Scientist: Which surface of the target does the binder cover? The target is the McjB C-terminal domain-containing protein from Nitrospirota, named for a microcin J25-processing protein, and the binder is a 64-residue helical miniprotein.

Target: MSLVRKYRVIVATGVVVVGVRIASRLTSLRRLLGWLLCEMSGDPDERTMEDVAYYVDRWLALFPYNLKGNCFPRALALFFFARRAGLPVQFKCGVMMLNQQLEGHAWLVLDGHVFLEPSSYWQSFTVTVSFPESLVSSSTRSSRIS

Starting binder: KSAFRQFLKNVNGQFARAIFEDFSEDEIDEIIARLRKASKGKSREETNEILRRIIKEIREKRAR

A model of the two together, with the target as the first chain:
Amino acid sequence: MSLVRKYRVIVATGVVVVGVRIASRLTSLRRLLGWLLCEMSGDPDERTMEDVAYYVDRWLALFPYNLKGNCFPRALALFFFARRAGLPVQFKCGVMMLNQQLEGHAWLVLDGHVFLEPSSYWQSFTVTVSFPESLVSSSTRSSRIS
Amino acid sequence: KSAFRQFLKNVNGQFARAIFEDFSEDEIDEIIARLRKASKGKSREETNEILRRIIKEIREKRAR
């Protein structure tokens, strides 16, 4: 990766991480996801997303929240970049019960598989939000005649 | 005092409402109350299956 491209990725990831953290305080999750959404046609670039995820994680580490709080801005930032990289990811978040307390988590899915998720932690969660909604996959086996 | 307010303390507050964006506070309190009762003595996997079922039931009830 050239020095100029590396610098651009570092700056862009920092701007987006800060931006999503600020925006999440100012608006609802659904509205924010709508702002981040992009329908990009073109060659998908999964390889660039590895670099993006690395720098997003470095930026989040500079401003440590409690550990539970970093997964949401991480997922939001990666959603932004993945969509603009031509990858039709879905943002998902959900809950689980652990030791009689609810825990929350957020992650991305691409083509039915988790995307850039560092562990299998997501597997224990029940999805409560999917964005975009399953409208693209809403064609059911039993089509209704309207 | 409500189970929903307890949940806010356990999850980052700015994202807690997002996780349950589609549910009212009464529905969230119902989910938590049902899950606490049903999950006593159960494994983590059993508890999460119960949670999945409760959420599905409430969503199906709302969709009618």
């Amino acid at each position: 990766m050239s020095l100029v491209r590396k610098y651009r990725v570092i700056v862009a990831t920092g701007v987006v991480v800060v931006g999503v953290r600020i925006a999440s305080r100012l608006t609802s999750l659904r509205r924010l996801l709508g702002w981040l959404l992009c329908e990009m046609s073109g060659d998908p670039d999964e390889r660039t997303m590895e670099d993006v995820a690395y720098y997003v994680d470095r930026w989040l580490a500079l401003f440590p929240y409690n550990l539970k709080g970093n997964c949401f801005p991480r997922a939001l930032a990666l959603f932004f970049f993945a969509r603009r990289a031509g990858l039709p990811v879905q943002f998902k978040c959900g809950v689980m019960m652990l030791n009689q307390q609810l825990e929350g988590h957020a992650w991305l899915v691409l083509d039915g598989h988790v995307f850039l998720e560092p562990s299998s932690y997501w597997q224990s969660f029940t999805v409560t939000v999917s964005f975009p909604e399953s409208l693209v996959s809403s064609s059911t086996r039993s089509s209704r005649i309207s | 005092k409500s189970a929903f307010r307890q949940f806010l303390k356990n999850v980052n507050g700015q994202f807690a409402r997002a996780i349950f964006e589609d549910f009212s506070e009464d529905e969230i309190d119902e989910i938590i109350a049902r899950l606490r009762k049903a999950s006593k003595g159960k494994s983590r996997e059993e508890t999460n299956e119960i949670l999945r079922r409760i959420i599905k039931e409430i969503r199906e009830k709302r969709a009618r």

Colleague: It covers the target's strands around V95, M97, L102 and T128, along with neighboring helices bearing S24, L29 and F72. Every structure and outcome here is computed, with no experimental confirmation.

Scientist: The first trial is E21→A/T47→S. What happens?

Colleague: The pair is predicted to boost binding and is kept. Binder E21, in a loop, lies against target R30, whereas alanine has no steady partner. In helix 4, serine touches target M97 just as threonine does. Binder R59 gains a hydrogen bond to the target's V127 backbone, while N48 loses one to S124. These exchanges offer no clear explanation.

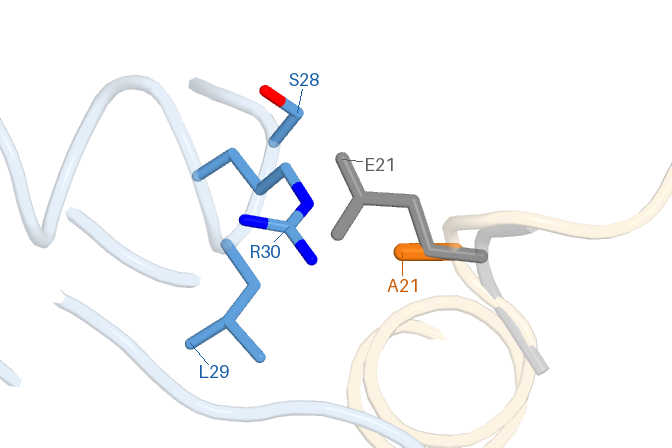
E21→A beside target S28, L29 and R30, with the old side chain gray, the new one orange and target residues blue. Here and below, any dashes link polar atoms that lie close in one sampled model; the text follows the consensus of the predictions, so the two can differ.

Scientist: What about N10→H, in helix 1?

Colleague: Predicted affinity is essentially unchanged, so the best design so far stays. The asparagine has no steady contact in that design, and histidine only grazes target Q101, apparently too little to matter.

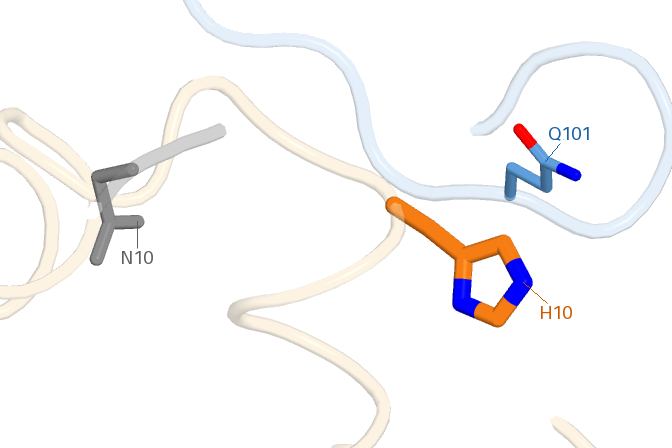
N10→H near target Q101, with the old binder laid onto the new pose.

Scientist: And N10→H/R36→L/R62→A?

Colleague: Predicted affinity increases, and all three carry forward. H10 again just brushes target Q101. Neither binder arginine has a steady partner; the new L36, in helix 3, lightly touches target M97, while A62 stays out of contact. Leucine suits a greasy methionine neighbor. Since H10 alone makes no difference, the gain presumably involves one or both arginine replacements.

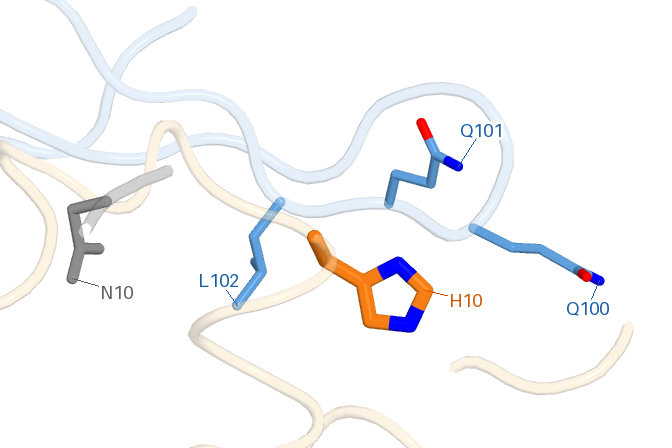
N10→H near target Q100, Q101 and L102, with the old binder laid onto the new pose.

Scientist: How does N12→G/L35→A/A38→G/I58→V fare?

Colleague: This set is predicted to boost binding and becomes the best design so far. Binder positions 12, 38 and 58 have no steady target contact before or after. L35 rests against target M97 and L102, while alanine only skims M97. Meanwhile, binder H10 gains a hydrogen bond to target E103, and F15 reaches target C71. Smaller side chains may let the binder settle differently, but no single change can take the credit.

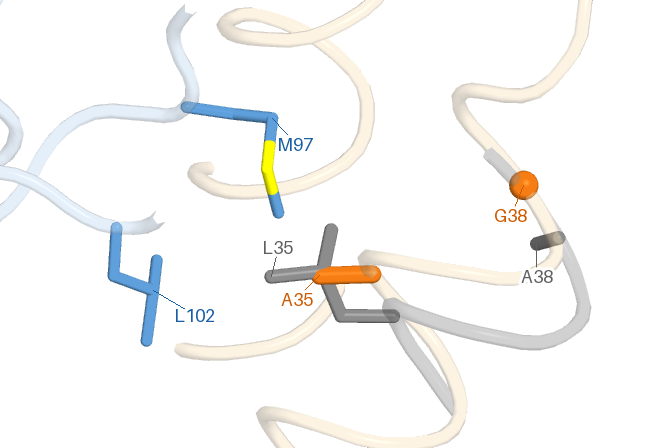
L35→A and A38→G beside target M97 and L102.

Scientist: What does Q14→P do?

Colleague: It is predicted to boost binding, and it stays in. Binder Q14 leans on target R25; proline keeps that contact and adds S24. This position lies near the start of helix 2, where proline is readily accommodated, so its rigid ring may steady the helix while fitting against the target.

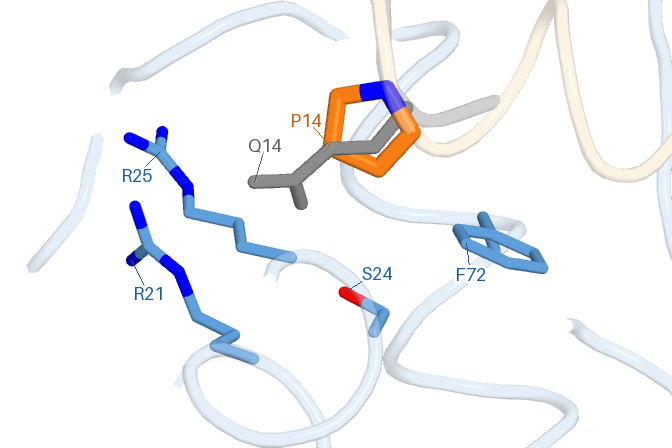
Q14→P among target R21, S24, R25 and F72.

Scientist: Next is H10→T/I32→M/R44→V.

Colleague: Predicted affinity decreases, so these are dropped. Binder H10 contacts target Q101 and hydrogen-bonds to E103 and, through a backbone contact, N66. Threonine merely grazes N66 and L102. Binder positions 32 and 44 keep their respective partners, target L102 and L98, although S39 loses M97. Threonine's shorter reach is a plausible cause, but it is not isolated.

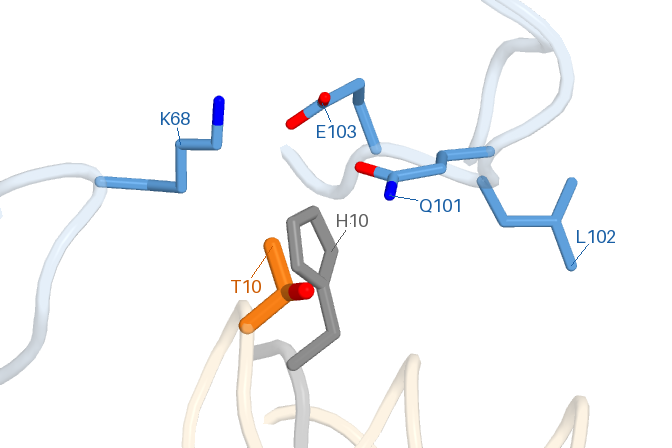
H10→T near target K68, Q101, L102 and E103.

Scientist: What comes of R17→W/F20→P/A35→L/R59→M?

Colleague: They are predicted to diminish binding sharply and are rejected. The binder cannot be placed reliably, so only the old contacts are informative. Binder R17 has no steady partner, A35 brushes target M97, F20 covers target V95, and R59 hydrogen-bonds to the target's T128 backbone. Methionine's side chain cannot donate that bond, and proline this late in helix 2 could distort it.

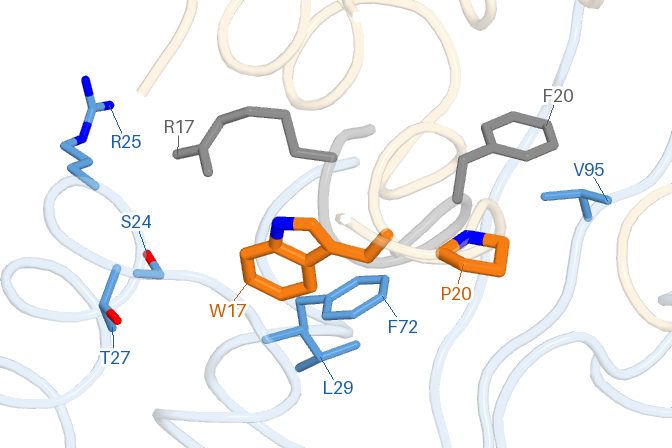
R17→W and F20→P with target S24, R25, T27, L29, F72 and V95.

Scientist: And F15→Y/A35→I/K40→G/N48→L?

Colleague: Predicted affinity decreases steeply, and the set is discarded. No dependable bound arrangement emerges. In the best design so far, binder F15 nestles among target C71, F72, G104, H105 and A106, where tyrosine's hydroxyl may not fit. Binder N48 hydrogen-bonds to the target's M97 backbone, which a leucine side chain cannot do. A35 and K40 make only glancing contacts, with target M97 and Q100 respectively.

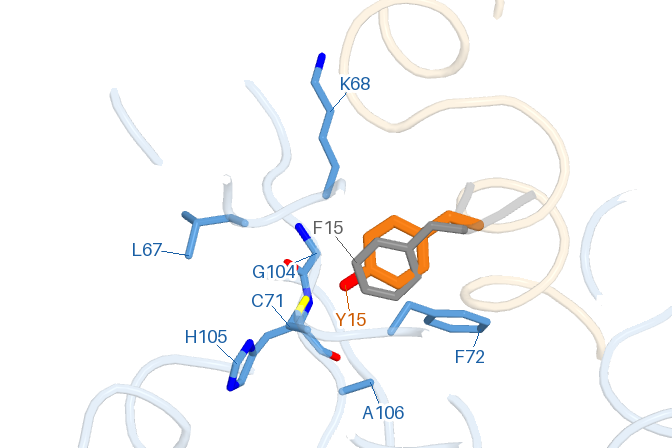
F15→Y with target K68, C71, F72, G104, H105 and A106.

Scientist: How about P14→D/A18→S/I19→K/R52→Y?

Colleague: The combination is predicted to diminish binding greatly and is not kept. The binder's position becomes uncertain. Beforehand, its P14 meets target S24 and R25, A18 meets L29 and F72, I19 meets C93, V95 and T128, and R52 meets T126. Putting charged or polar groups along the largely nonpolar face of helix 2 probably costs water interactions that this surface cannot replace.

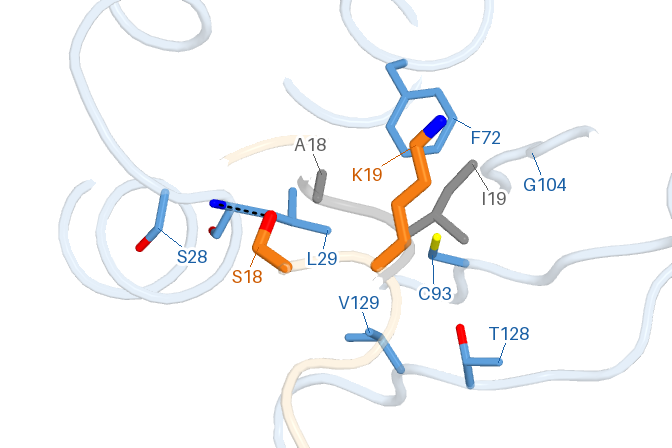
I19→K and A18→S with target L29, F72, C93, G104, T128 and V129.

Scientist: What is the result of F15→W/S39→A?

Colleague: Predicted affinity decreases, leaving the best design so far in place. Tryptophan keeps target F72 but trades C71, G104, H105 and A106 for S24, P73 and L76, suggesting that the larger ring cannot sit in the same recess. In helix 3, alanine retains serine's contact with target M97 and its backbone hydrogen bond to Q100, but loses the side-chain bond to Q100. Either change could contribute.

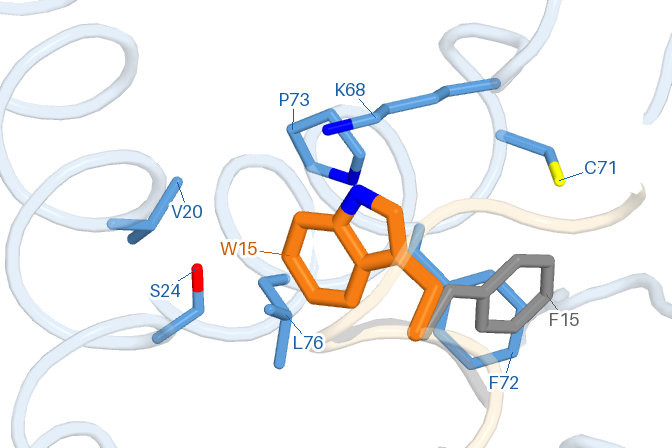
F15→W among target S24, C71, F72, P73 and L76.

Scientist: And H10→Q/I19→S/A35→V/L36→F?

Colleague: These are predicted to diminish binding substantially, and none is kept. Binder Q10 hydrogen-bonds to target Q101 and E103, V35 presses more firmly on M97, and F36 extends from M97 to Q101 and L102. However, S19 keeps only the backbone hydrogen bond to target T128, giving up isoleucine's packing against C93, V95 and T128. Binder F15 also slips away from target C71, G104 and H105. The added contacts apparently cannot offset a loosened helix 2.

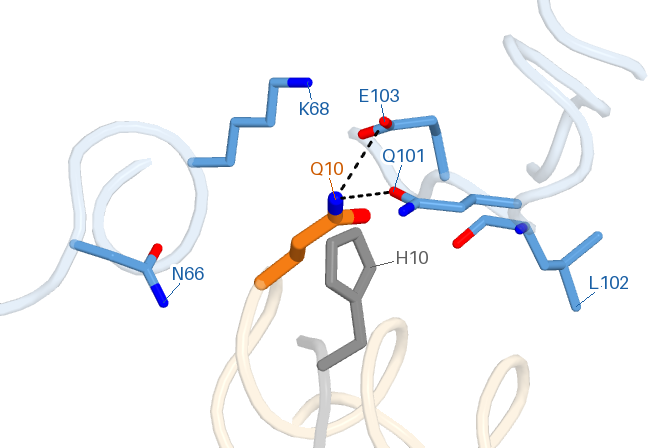
H10→Q near target N66, K68, Q101, L102 and E103.

Scientist: What follows from F20→Y/R44→E/N48→D?

Colleague: A large decrease in predicted affinity, so they are set aside. The complex is too uncertain for new contacts to be read. Binder F20 normally lies against target V95, R44 against L98, and N48 against M96 and M97. Aspartate resembles asparagine in shape but lacks the amide that can donate a hydrogen bond to the M97 backbone. That loss, or the new negative charges near nonpolar residues, could be responsible.

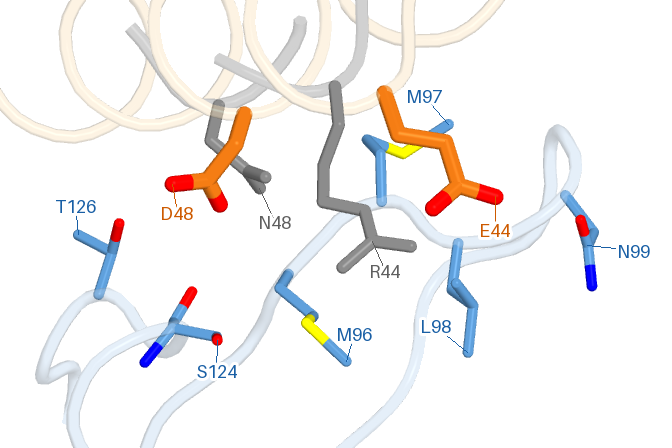
N48→D and R44→E beside target M96, M97, L98, S124 and T126.

Scientist: What about F15→L?

Colleague: Predicted affinity increases, making this the best design so far. Leucine keeps target F72, G104 and H105 while releasing C71 and A106. Around it, binder V11 gains target E103, P14 gains F72 and I19 gains G104, though F20 loses V95. A smaller nonpolar side chain seems to let its neighbors seat better, which also fits the poorer predictions for the sets containing tyrosine or tryptophan here.

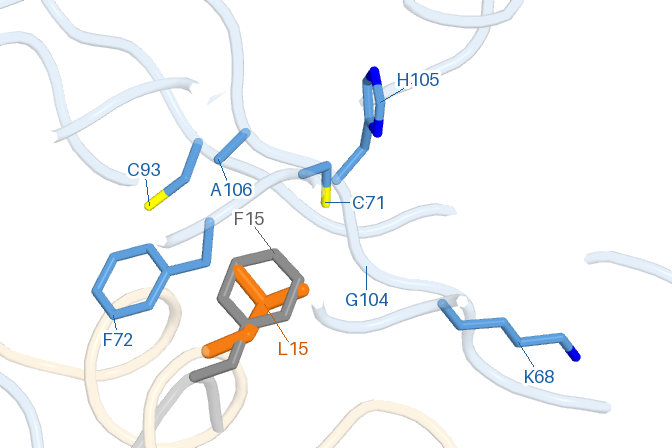
F15→L among target C71, F72, G104, H105 and A106.

Scientist: And S39→L?

Colleague: That change is predicted to diminish binding, so serine stays. Both side chains touch target M97, and the contacts do not explain the difference. Extra nonpolar bulk brings no predicted benefit here.

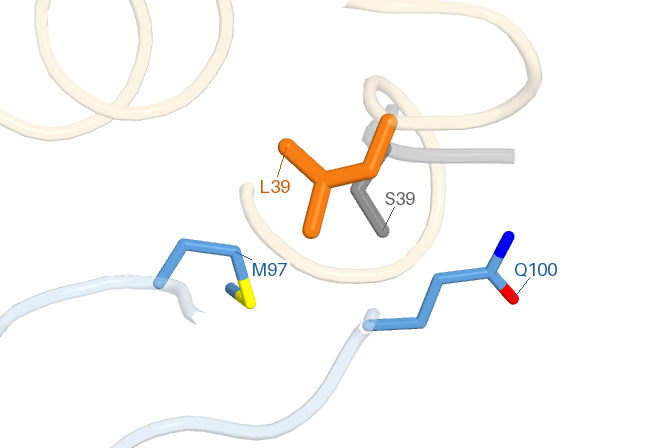
S39→L beside target M97 and Q100.

Scientist: How does I19→M/L36→A/K40→V turn out?

Colleague: Predicted affinity decreases markedly, and the set is dropped. Methionine keeps the backbone hydrogen bond to target T128 and adds F72 and V95, but stops packing against T128. Binder A36 only skims target M97, where leucine makes firm contact, and position 40 still just grazes Q100. Binder F7 also loses target V95 and E103. Branched isoleucine may fit better than flexible methionine, although trimming L36 could matter as much.

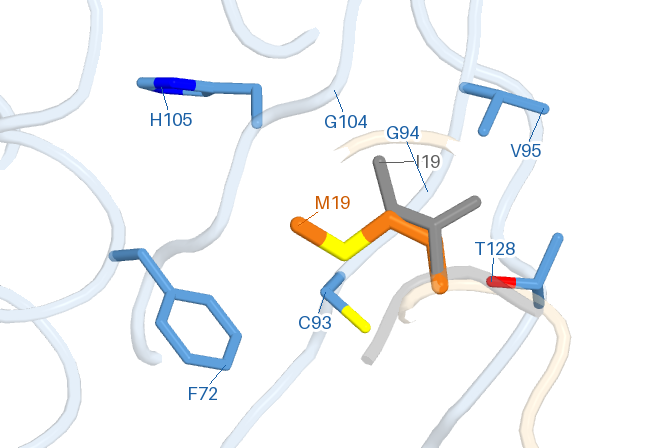
I19→M among target F72, C93, G94, V95, G104 and T128.

Scientist: What happens with P14→K/K40→E/N48→Q/I55→E?

Colleague: They are predicted to diminish binding severely and are not adopted. No trustworthy placement results. Charged side chains replace binder P14, which rests on target S24 and F72, and I55, which rests on T126, while position 40 reverses its charge near target Q100. Glutamine keeps the amide of N48 but may be too long for its bond to the target's M97 backbone. Their individual effects cannot be separated.

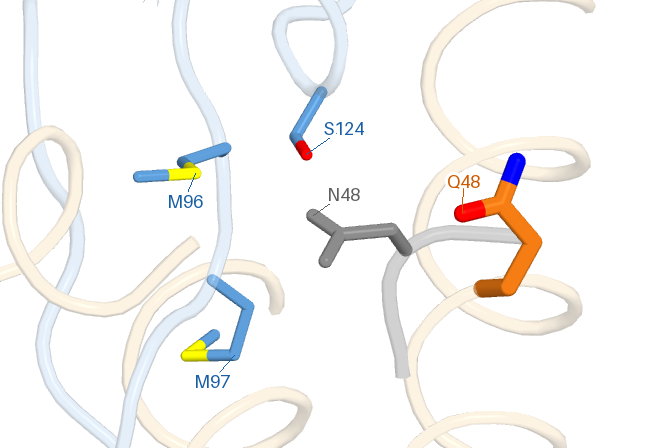
N48→Q near target M96, M97 and S124, with the variant laid onto the earlier design's pose.

Scientist: Which design is best overall?

Colleague: The one reached with F15→L, carrying N10→H/N12→G/Q14→P/F15→L/E21→A/L35→A/R36→L/A38→G/T47→S/I58→V/R62→A. Its predicted affinity is far higher than the starting binder's, and its interface is modelled with confidence.

Final binder: KSAFRQFLKHVGGPLARAIFADFSEDEIDEIIARALKGSKGKSREESNEILRRIIKEVREKAAR

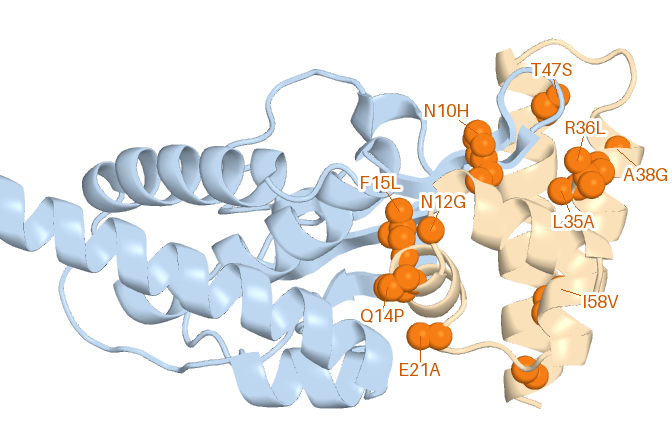
The whole final complex, with the target pale blue, the binder pale orange and side chains that differ from the start as orange spheres.

Scientist: So what does this target want from a binder?

Colleague: The predictions favor a compact nonpolar face on helix 2. Proline at binder position 14 and leucine at 15, both beside target F72, have the clearest support because each is tried alone. A18 meets target L29 and F72, and I19 fits against C93, G94, G104 and T128. Along the target's strands, binder F7, I32, L36 and L51 cover the nonpolar patch of V95, M97 and L102, with I55 on T126 and serine preferred to leucine at 39.

They also favor well-placed polar partners: binder H10 for target E103, D22 for a salt bridge with R30, and N48 and R59 for the backbone at M97 and T128.

They disfavor larger rings at binder position 15, charges on the nonpolar face, and replacing I19 or N48. Those warnings are less certain, because each comes from changes made in groups.